Antibody variants against the mRNA interferase RelE/StbE

The target is the mRNA interferase RelE/StbE from a Methanofollis species.

Target sequence: MIWRIVITPGAERDFTRFQLHEKQRIKNRLYQLAEEPHPRRHLKKLKGHQDSPLYSLRVGRFRILLALEDDTLVIIVIEIGDRRNIYKSY

Starting heavy (HC) and light (LC) variable domains, each numbered sequentially: VH: EVQLVESGGGLVKPGGSLKLSCAASGFTFSDYHMSWVRQTPEKRLEWVATISAGGGNTYYPDSVKGRFTISRDNAKNSLYLQMSSLRSEDTAMYYCARFPTGVLNGDIRNYWGQGTSVTVSS VL: EIVLTQSPALMAASPGEKVTITCSVSLSITSDPLFWYQQKSETSPKPWIYGASKLESGVPVRFSGSGSGTSYSLTISSMEAEDAATYYCQQLFDYPLTFGGGTKLEIK

This is the structural model for those sequences.
Amino acid sequence: MIWRIVITPGAERDFTRFQLHEKQRIKNRLYQLAEEPHPRRHLKKLKGHQDSPLYSLRVGRFRILLALEDDTLVIIVIEIGDRRNIYKSY
Amino acid sequence: EVQLVESGGGLVKPGGSLKLSCAASGFTFSDYHMSWVRQTPEKRLEWVATISAGGGNTYYPDSVKGRFTISRDNAKNSLYLQMSSLRSEDTAMYYCARFPTGVLNGDIRNYWGQGTSVTVSS
Amino acid sequence: EIVLTQSPALMAASPGEKVTITCSVSLSITSDPLFWYQQKSETSPKPWIYGASKLESGVPVRFSGSGSGTSYSLTISSMEAEDAATYYCQQLFDYPLTFGGGTKLEIK
């Protein structure tokens, strides 16, 4: 299955803080994820959001906060942060 | 405005080779997956190849796998299709296309070039 | 491989007549990766409907798209002579990417 990737305004602002090669590395990993038969196998499900599950994807020193919309095959990129930083309420 | 302009078509004998080019403009080429599609003389539309925005992943139907190679040069905004071991059934109009696969907050529409003709005949 | 079967392969309609063209999909798919093209002779296919139901810029409002799962339709509410063309559906749901066989629509 082929997923479409949507970047939220918050995640778009996160991108502005990164160097070009870091942005490209993150984008390439997201493209690979979007074309995996079972994208959840590469993701860590985050606790505390049972009605609207959230996931984490690791790319080098970065963590990417995701939501998945199965009915439309959309991967929503919510937040991108350095792994040494703690996700806000996630 | 998105523009896709194909070139490099022509007449070639069975077993021969041909390289198609597509010049892209009006968008950030490196943000988008790119594809080749062909239309046979019988008017059947067939997908031929797709390459990821960064160039790291390529996809082909079984009918051309091992004979065709899609590539891109993001610095030149150019897409290529190297065709080899050509057969008469490869005769078609070849189109460069931008399909919204793998798009990151991009335009979800399809864009096609005007095509370049390939004829494989003795 | 996802097979798209268009019906009918050939049809004609009088001016003002309602036209419905169908695209049957061999597996249930989502609607966003379902597209329609219009092609007139000696030209490239033109993107016509995207996301199963959304009209491309410049497409007359008499056109509409609908459907879900395994069945999709392109409808012309009132046929006009300029609508005579071949219409193709396409799916981008999974590789290999595939097209329908086309429906040739003629004016009576």

All structures and binding outcomes here are predictions, with no measured affinities behind them.

Design 1. HC His33 to Met, LC Thr30 to Tyr and LC Asp32 to Gln were combined. The histidine had packed against target Tyr31 and hydrogen-bonded to Glu35, the threonine grazed Asp71, and the aspartate formed a salt bridge with Arg4. The design ranked worse than the starting antibody, which remained the current lead. No reliable pose emerged, but giving up polar partners for charged target residues was a plausible cost.

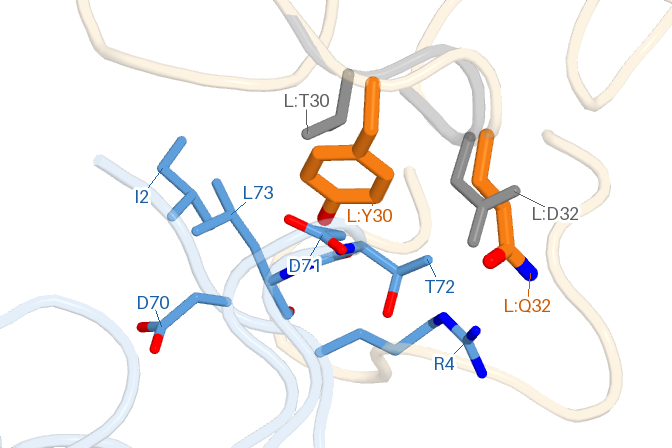
LC Thr30 to Tyr and Asp32 to Gln are overlaid on the earlier pose near target Arg4 and Asp71, with old side chains gray, new ones orange and target residues blue. In every panel, a dashed line is a polar contact in that particular model; the text goes by what most predictions agree on, which may be fewer bonds.

Design 2. In CDR-H2, HC Ala53 to Ser was paired with HC Gly54 to Val. The alanine had rested on target Tyr31, while the glycine brushed Gln24 and Asn28. The pair was predicted to be neutral and was not kept. Valine packed against Gln24 and Asn28, but serine hardly reached Tyr31, so gain and loss may have cancelled.

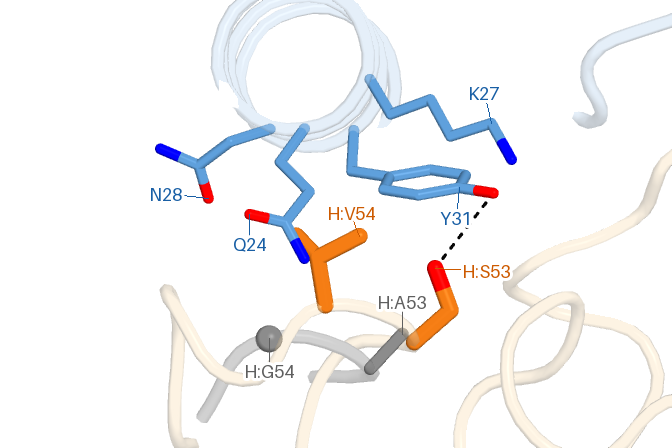
HC Ala53 to Ser and Gly54 to Val are shown with target Gln24, Lys27, Asn28 and Tyr31.

Design 3. HC Ile108 to Trp accompanied LC Phe93 to Trp. The isoleucine had only skimmed target Arg4, whereas the phenylalanine lay against Met1 and Leu73 and made a backbone hydrogen bond with Ile2. The modelled interaction was essentially unchanged, and the current lead stayed. HC Trp108 covered target Arg4 and Val6, while LC Trp93 kept the other contacts but lost Met1. The larger rings apparently just redistributed the packing.

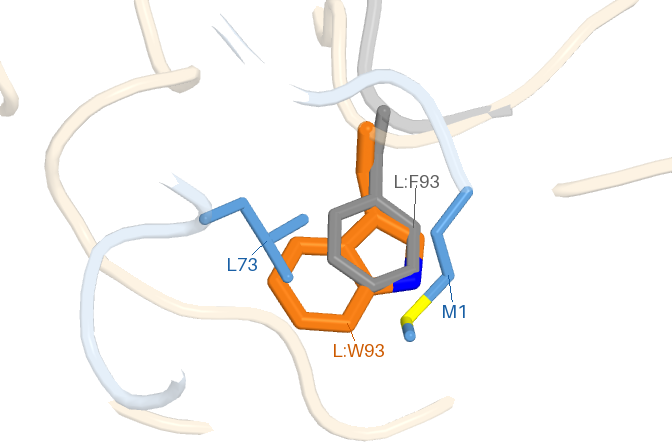
LC Phe93 to Trp is shown beside target Met1 and Leu73.

Design 4. The replacements were HC Asn105 to Asp and LC Asp94 to Gln. The asparagine had packed on target Val6 and Ile7 and hydrogen-bonded to the Ile7 backbone. The aspartate lay against target Met1 and bonded to its backbone. Predicted to be deleterious, the design was dropped. Its pose was uncertain, though aspartate at HC 105 would have put a charge beside nonpolar residues and removed a hydrogen-bond donor.

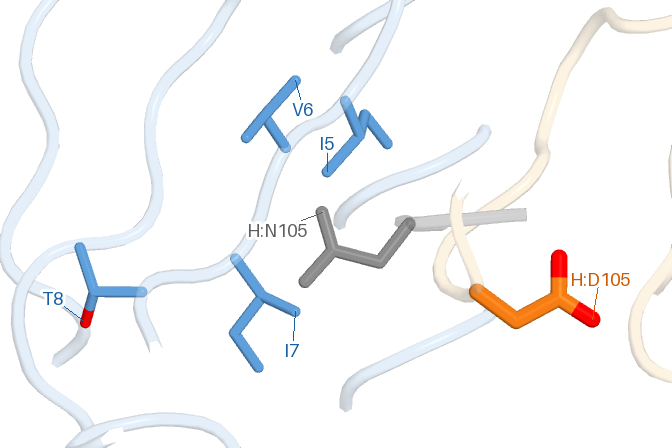
HC Asn105 to Asp is shown along target Ile5, Val6, Ile7 and Thr8.

Design 5. HC Tyr59 to Glu came with HC Gly102 to Leu. The tyrosine had both packed against and hydrogen-bonded to target Glu35, and the glycine lightly touched Trp3 and Tyr31. The modelled interaction got weaker, leaving the current lead in place. Without a dependable pose, repulsion between the new glutamate and target Glu35 was only a possibility, as was crowding by leucine.

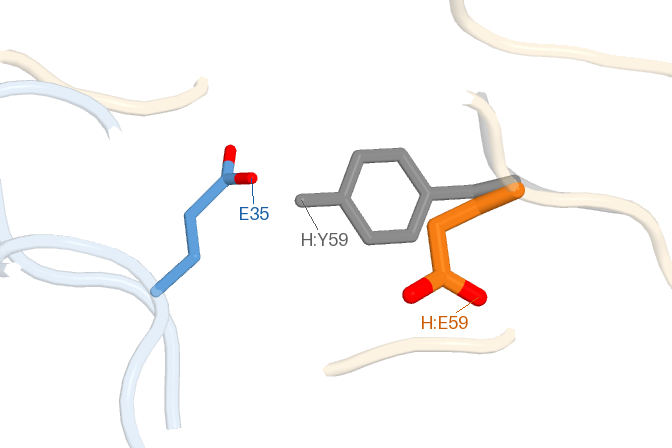
HC Tyr59 to Glu is overlaid on the earlier pose beside target Glu35.

Design 6. Neighbours in CDR-L3 changed together, LC Asp94 to Asn and LC Tyr95 to Asn. The aspartate had held target Met1, and the tyrosine packed on Ile2 and Glu35 while hydrogen-bonding to the latter. This design ranked worse and was set aside. It could not be placed with confidence, but a short amide seemed unlikely to match the ring's reach across Ile2 and Glu35.

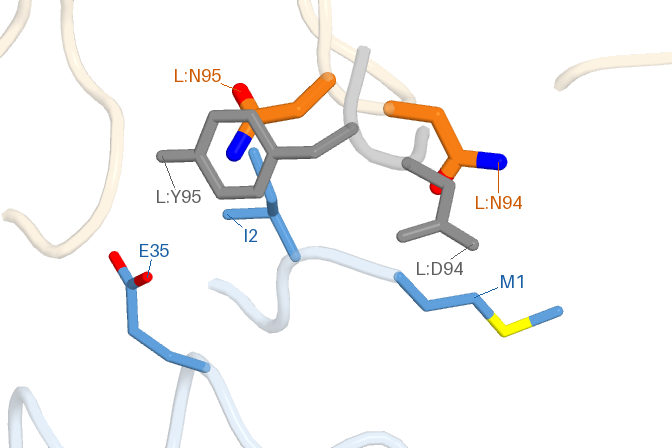
LC Asp94 to Asn and Tyr95 to Asn are shown with target Met1, Ile2 and Glu35.

Design 7. HC Thr101 to Trp joined LC Asp94 to Phe and LC Tyr95 to Arg. The threonine and tyrosine had both packed on target Ile2, the tyrosine also bonded to Glu35, and the aspartate bonded to Met1. The combination was predicted to be deleterious and was not adopted. No trustworthy pose was found, although the bulky newcomers may have crowded the target's N-terminus.

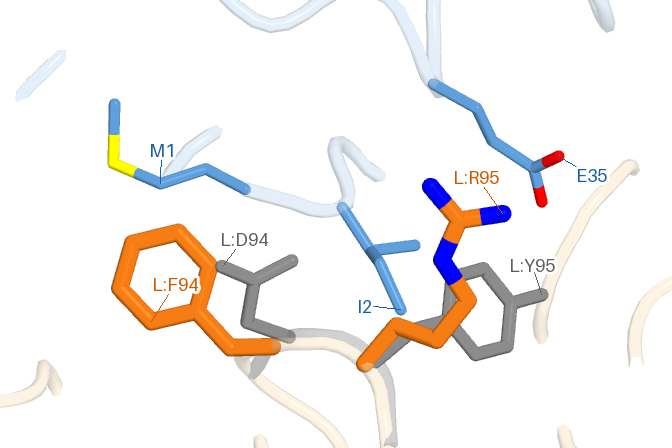
LC Asp94 to Phe and Tyr95 to Arg are overlaid on the earlier pose near target Met1, Ile2 and Glu35.

Design 8. This design carried HC Asp31 to Tyr, HC Gly102 to Tyr and LC Tyr95 to Ile. The aspartate had formed a salt bridge with target Lys27 and a backbone hydrogen bond to Tyr31. The glycine grazed target Trp3 and Tyr31, and the light-chain tyrosine spanned Ile2 and Glu35. Predicted binding weakened, so the current lead stood. The pose was unresolved, but neither the Lys27 salt bridge nor the light-chain bond to Glu35 could have survived these replacements.

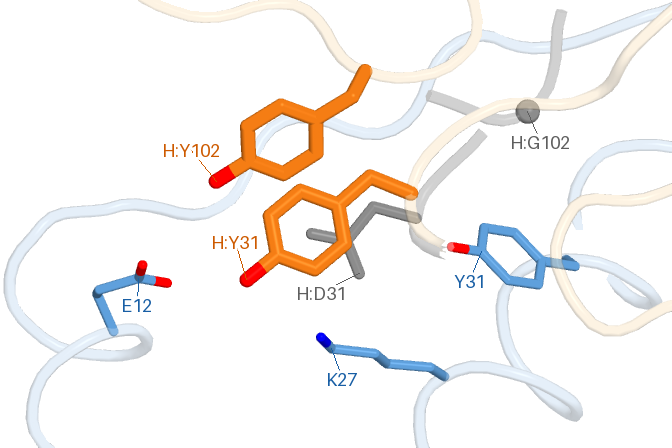
HC Asp31 to Tyr and Gly102 to Tyr are overlaid on the earlier pose with target Glu12, Lys27 and Tyr31.

Design 9. In CDR-H3, HC Thr101 to Met and HC Gly102 to Phe replaced a residue resting on target Ile2 and one skimming Trp3 and Tyr31. The result ranked worse and was discarded. Again there was no credible pose. Leucine, tyrosine and phenylalanine at HC 102 had all appeared in lower-ranked designs, suggesting a need for glycine's size or flexibility, though none was tested alone.

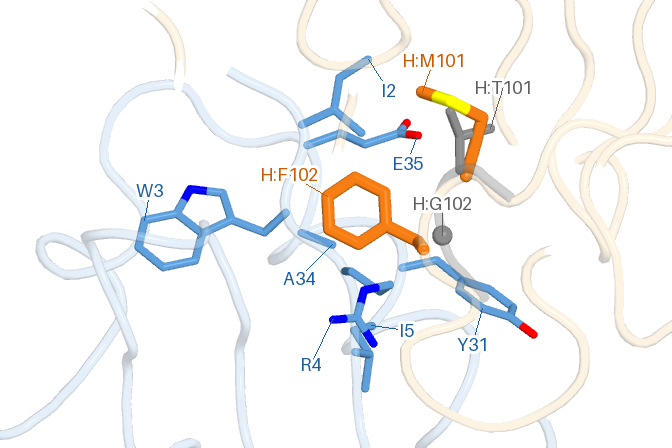
HC Thr101 to Met and Gly102 to Phe are overlaid on the earlier pose near target Ile2, Trp3, Tyr31 and Glu35.

Design 10. HC Pro100 to Leu was combined with HC Thr101 to Ile. The proline had no stable contact with the target, and the threonine packed on Ile2. The modelled interaction got much stronger, and this became the current lead. The HC Leu100 backbone hydrogen-bonded to target Arg4, while HC Ile101 kept the Ile2 contact. Removing proline may have freed the loop to settle against the target's strand. Isoleucine, branched like threonine but nonpolar, may also have fitted better than the longer methionine or tryptophan.

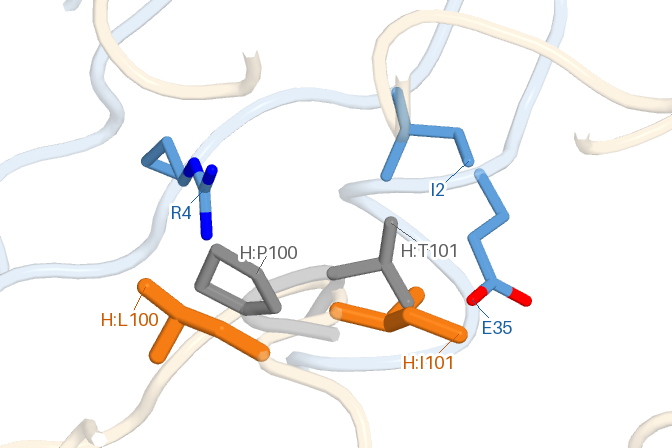
HC Pro100 to Leu and Thr101 to Ile are shown with target Ile2, Arg4 and Glu35.

Design 11. HC Leu100 to Pro and HC Val103 to Ile were made in the new lead. The leucine's backbone had bonded to target Arg4, and the valine only brushed Arg4, Ile5 and Tyr31. The design ranked worse, so neither replacement was retained. HC Ile103 gained a backbone hydrogen bond with target Ile5, but the Arg4 bond disappeared, as did CDR-H1 hydrogen bonds to Gln24, Tyr31 and Glu35. This was consistent with proline constraining the loop unfavorably.

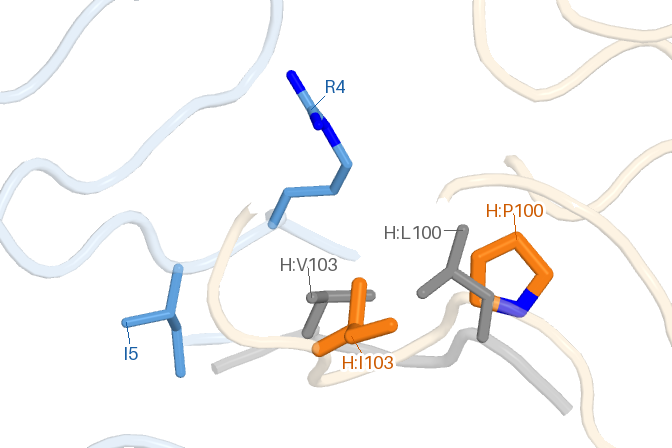
HC Leu100 to Pro and Val103 to Ile are shown beside target Arg4 and Ile5.

Design 12. CDR-H2 received HC Ala53 to Ser, HC Gly54 to Thr and HC Tyr59 to Arg. In the current lead, the alanine packed on target Tyr31, the glycine's backbone bonded to Asn28, and the tyrosine bonded to Glu35. The set was predicted to be beneficial and was carried forward. Serine hydrogen-bonded to Tyr31, threonine packed on Gln24 and Lys27 while bonding to Asn28, and arginine formed a salt bridge with Glu35. Together they seemed to suit this polar helix, outweighing the loss of some CDR-H1 hydrogen bonds.

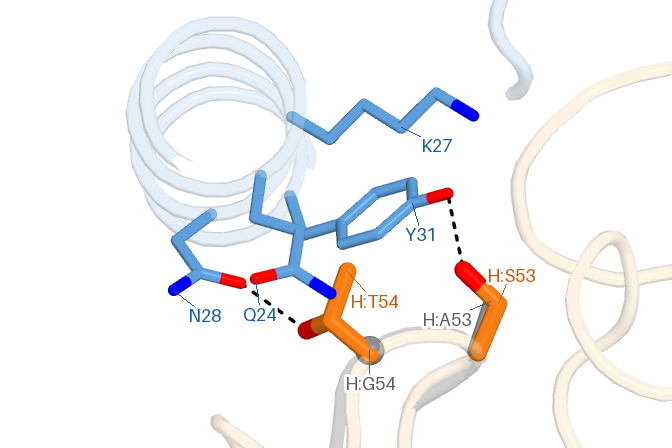
HC Ala53 to Ser and Gly54 to Thr are shown near target Gln24, Lys27, Asn28 and Tyr31, with the old binder overlaid on the new pose.

Design 13. LC Pro33 to Lys was paired with LC Tyr95 to Arg. The proline had grazed target Arg4, and the tyrosine packed on Ile2 and Glu35 and bonded to the latter. The design ranked far worse, and design 12 remained the current lead. LC Arg95 kept the packing and formed a salt bridge with Glu35, but LC Lys33 pressed against the positively charged Arg4. Repulsion was a likely cost, and losing the tyrosine ring may have added to it.

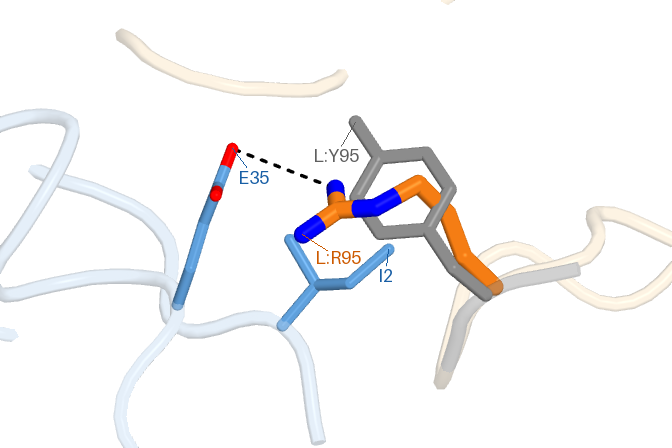
LC Tyr95 to Arg is shown with target Ile2 and Glu35.

Design 14. HC Thr54 to Gly accompanied HC Val103 to Ile. The threonine had engaged target Gln24, Lys27 and Asn28, while the valine now packed on Ile5, Ile7 and Tyr31. The modelled interaction became much weaker, and the pair was dropped. Isoleucine extended its packing to Lys27, but glycine kept only faint contact with Gln24 and Asn28. The lost threonine contacts were the likelier cause.

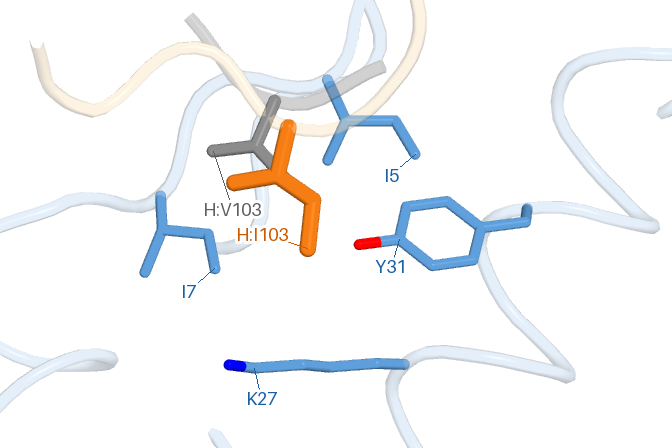
HC Val103 to Ile is shown among target Ile5, Ile7, Lys27 and Tyr31.

Design 15. HC Thr54 to Gly was combined with LC Pro33 to Leu and LC Leu92 to Ala. The threonine had gripped the target helix, whereas the proline brushed Arg4 and the leucine brushed Ile2 and Arg4. The set was predicted to be strongly deleterious and was not kept. Positions HC 54 and LC 33 lost steady contact with the target, and alanine only grazed Ile2. Threonine's removal again looked costly, though the light-chain replacements could have contributed.

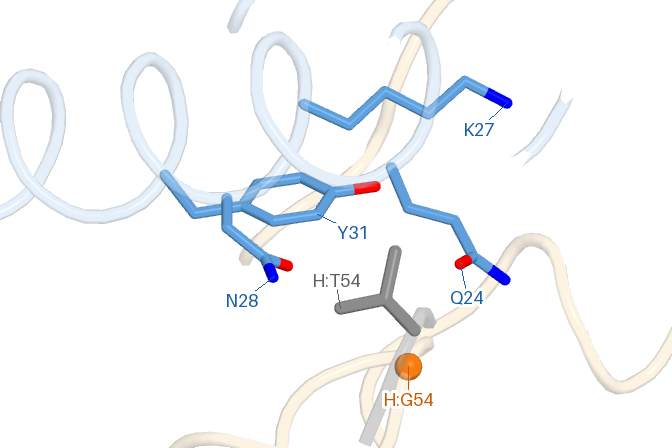
HC Thr54 to Gly is shown beside target Gln24, Lys27, Asn28 and Tyr31.

Design 16. HC Asn57 to Leu was joined by HC Val103 to Ile. The asparagine had lightly touched target Asn28, Tyr31 and Gln32, and the valine packed on Ile5, Ile7 and Tyr31. This design ranked better and became the current lead. Leucine packed against Tyr31 and Gln32, and isoleucine added Lys27 to the valine's contacts, plausibly burying more surface around Tyr31. That suggested the isoleucine's companions had caused the setbacks in designs 11 and 14, although its own contribution was never isolated.

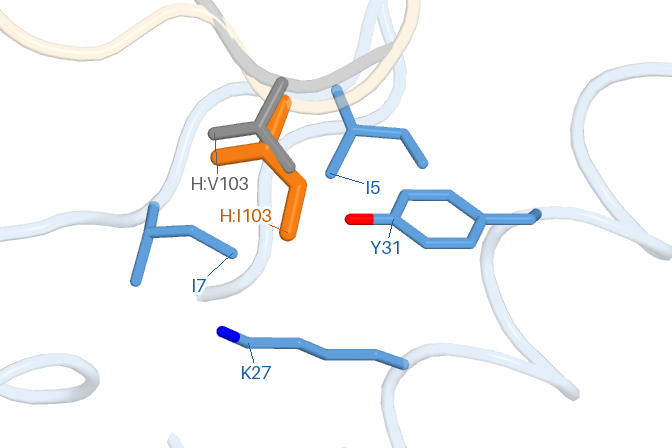
HC Val103 to Ile is shown against target Ile5, Ile7, Lys27 and Tyr31.

Design 16 was the best overall, ranking far better than the start with a confidently predicted interface. It carried HC Ser53, Thr54, Leu57, Arg59, Leu100, Ile101 and Ile103, with the light chain unchanged.

Final sequences: VH: EVQLVESGGGLVKPGGSLKLSCAASGFTFSDYHMSWVRQTPEKRLEWVATISSTGGLTRYPDSVKGRFTISRDNAKNSLYLQMSSLRSEDTAMYYCARFLIGILNGDIRNYWGQGTSVTVSS VL: EIVLTQSPALMAASPGEKVTITCSVSLSITSDPLFWYQQKSETSPKPWIYGASKLESGVPVRFSGSGSGTSYSLTISSMEAEDAATYYCQQLFDYPLTFGGGTKLEIK

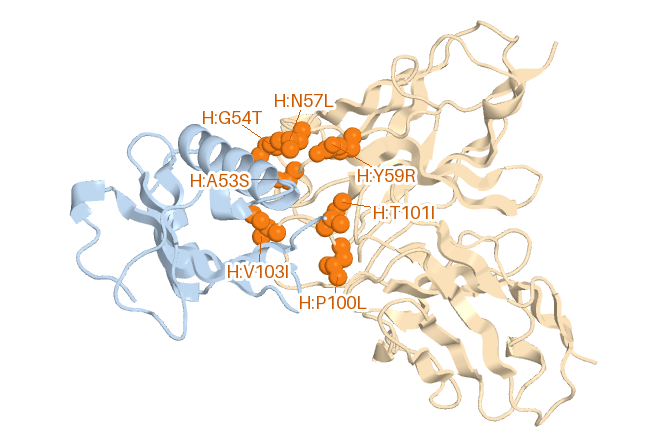
The final complex is shown with the target pale blue, the binder pale orange and side chains that differ from the start as orange spheres.

The predictions favored a binder that engaged both the target's helix and its N-terminal strand. On the helix, target Tyr31 was the hub, suited by packing from HC His33, Leu57 and Ile103 and a hydrogen bond from HC Ser53. Around it, the preferred partners were threonine at HC 54 for target Gln24 and Asn28, aspartate at HC 31 for Lys27, and arginine at HC 59 for Glu35.

Along the strand, the models favored backbone hydrogen bonds from HC Gly102 and Leu104 to target Ile5, with packing from HC Ile103 and Asn105 on target Ile7. Leucine and isoleucine at HC 100 and 101 probably helped by shaping this loop, since neither was a main contact in the final model. LC Phe93, Asp94 and Tyr95 held target Met1 and Ile2, and every design replacing the aspartate or tyrosine ranked worse.

Although replacements were always tested in combination, the predictions argued against proline at HC 100, bulky side chains at HC 102, a return to glycine at HC 54, negative charge facing target Glu35 and positive charge facing target Arg4.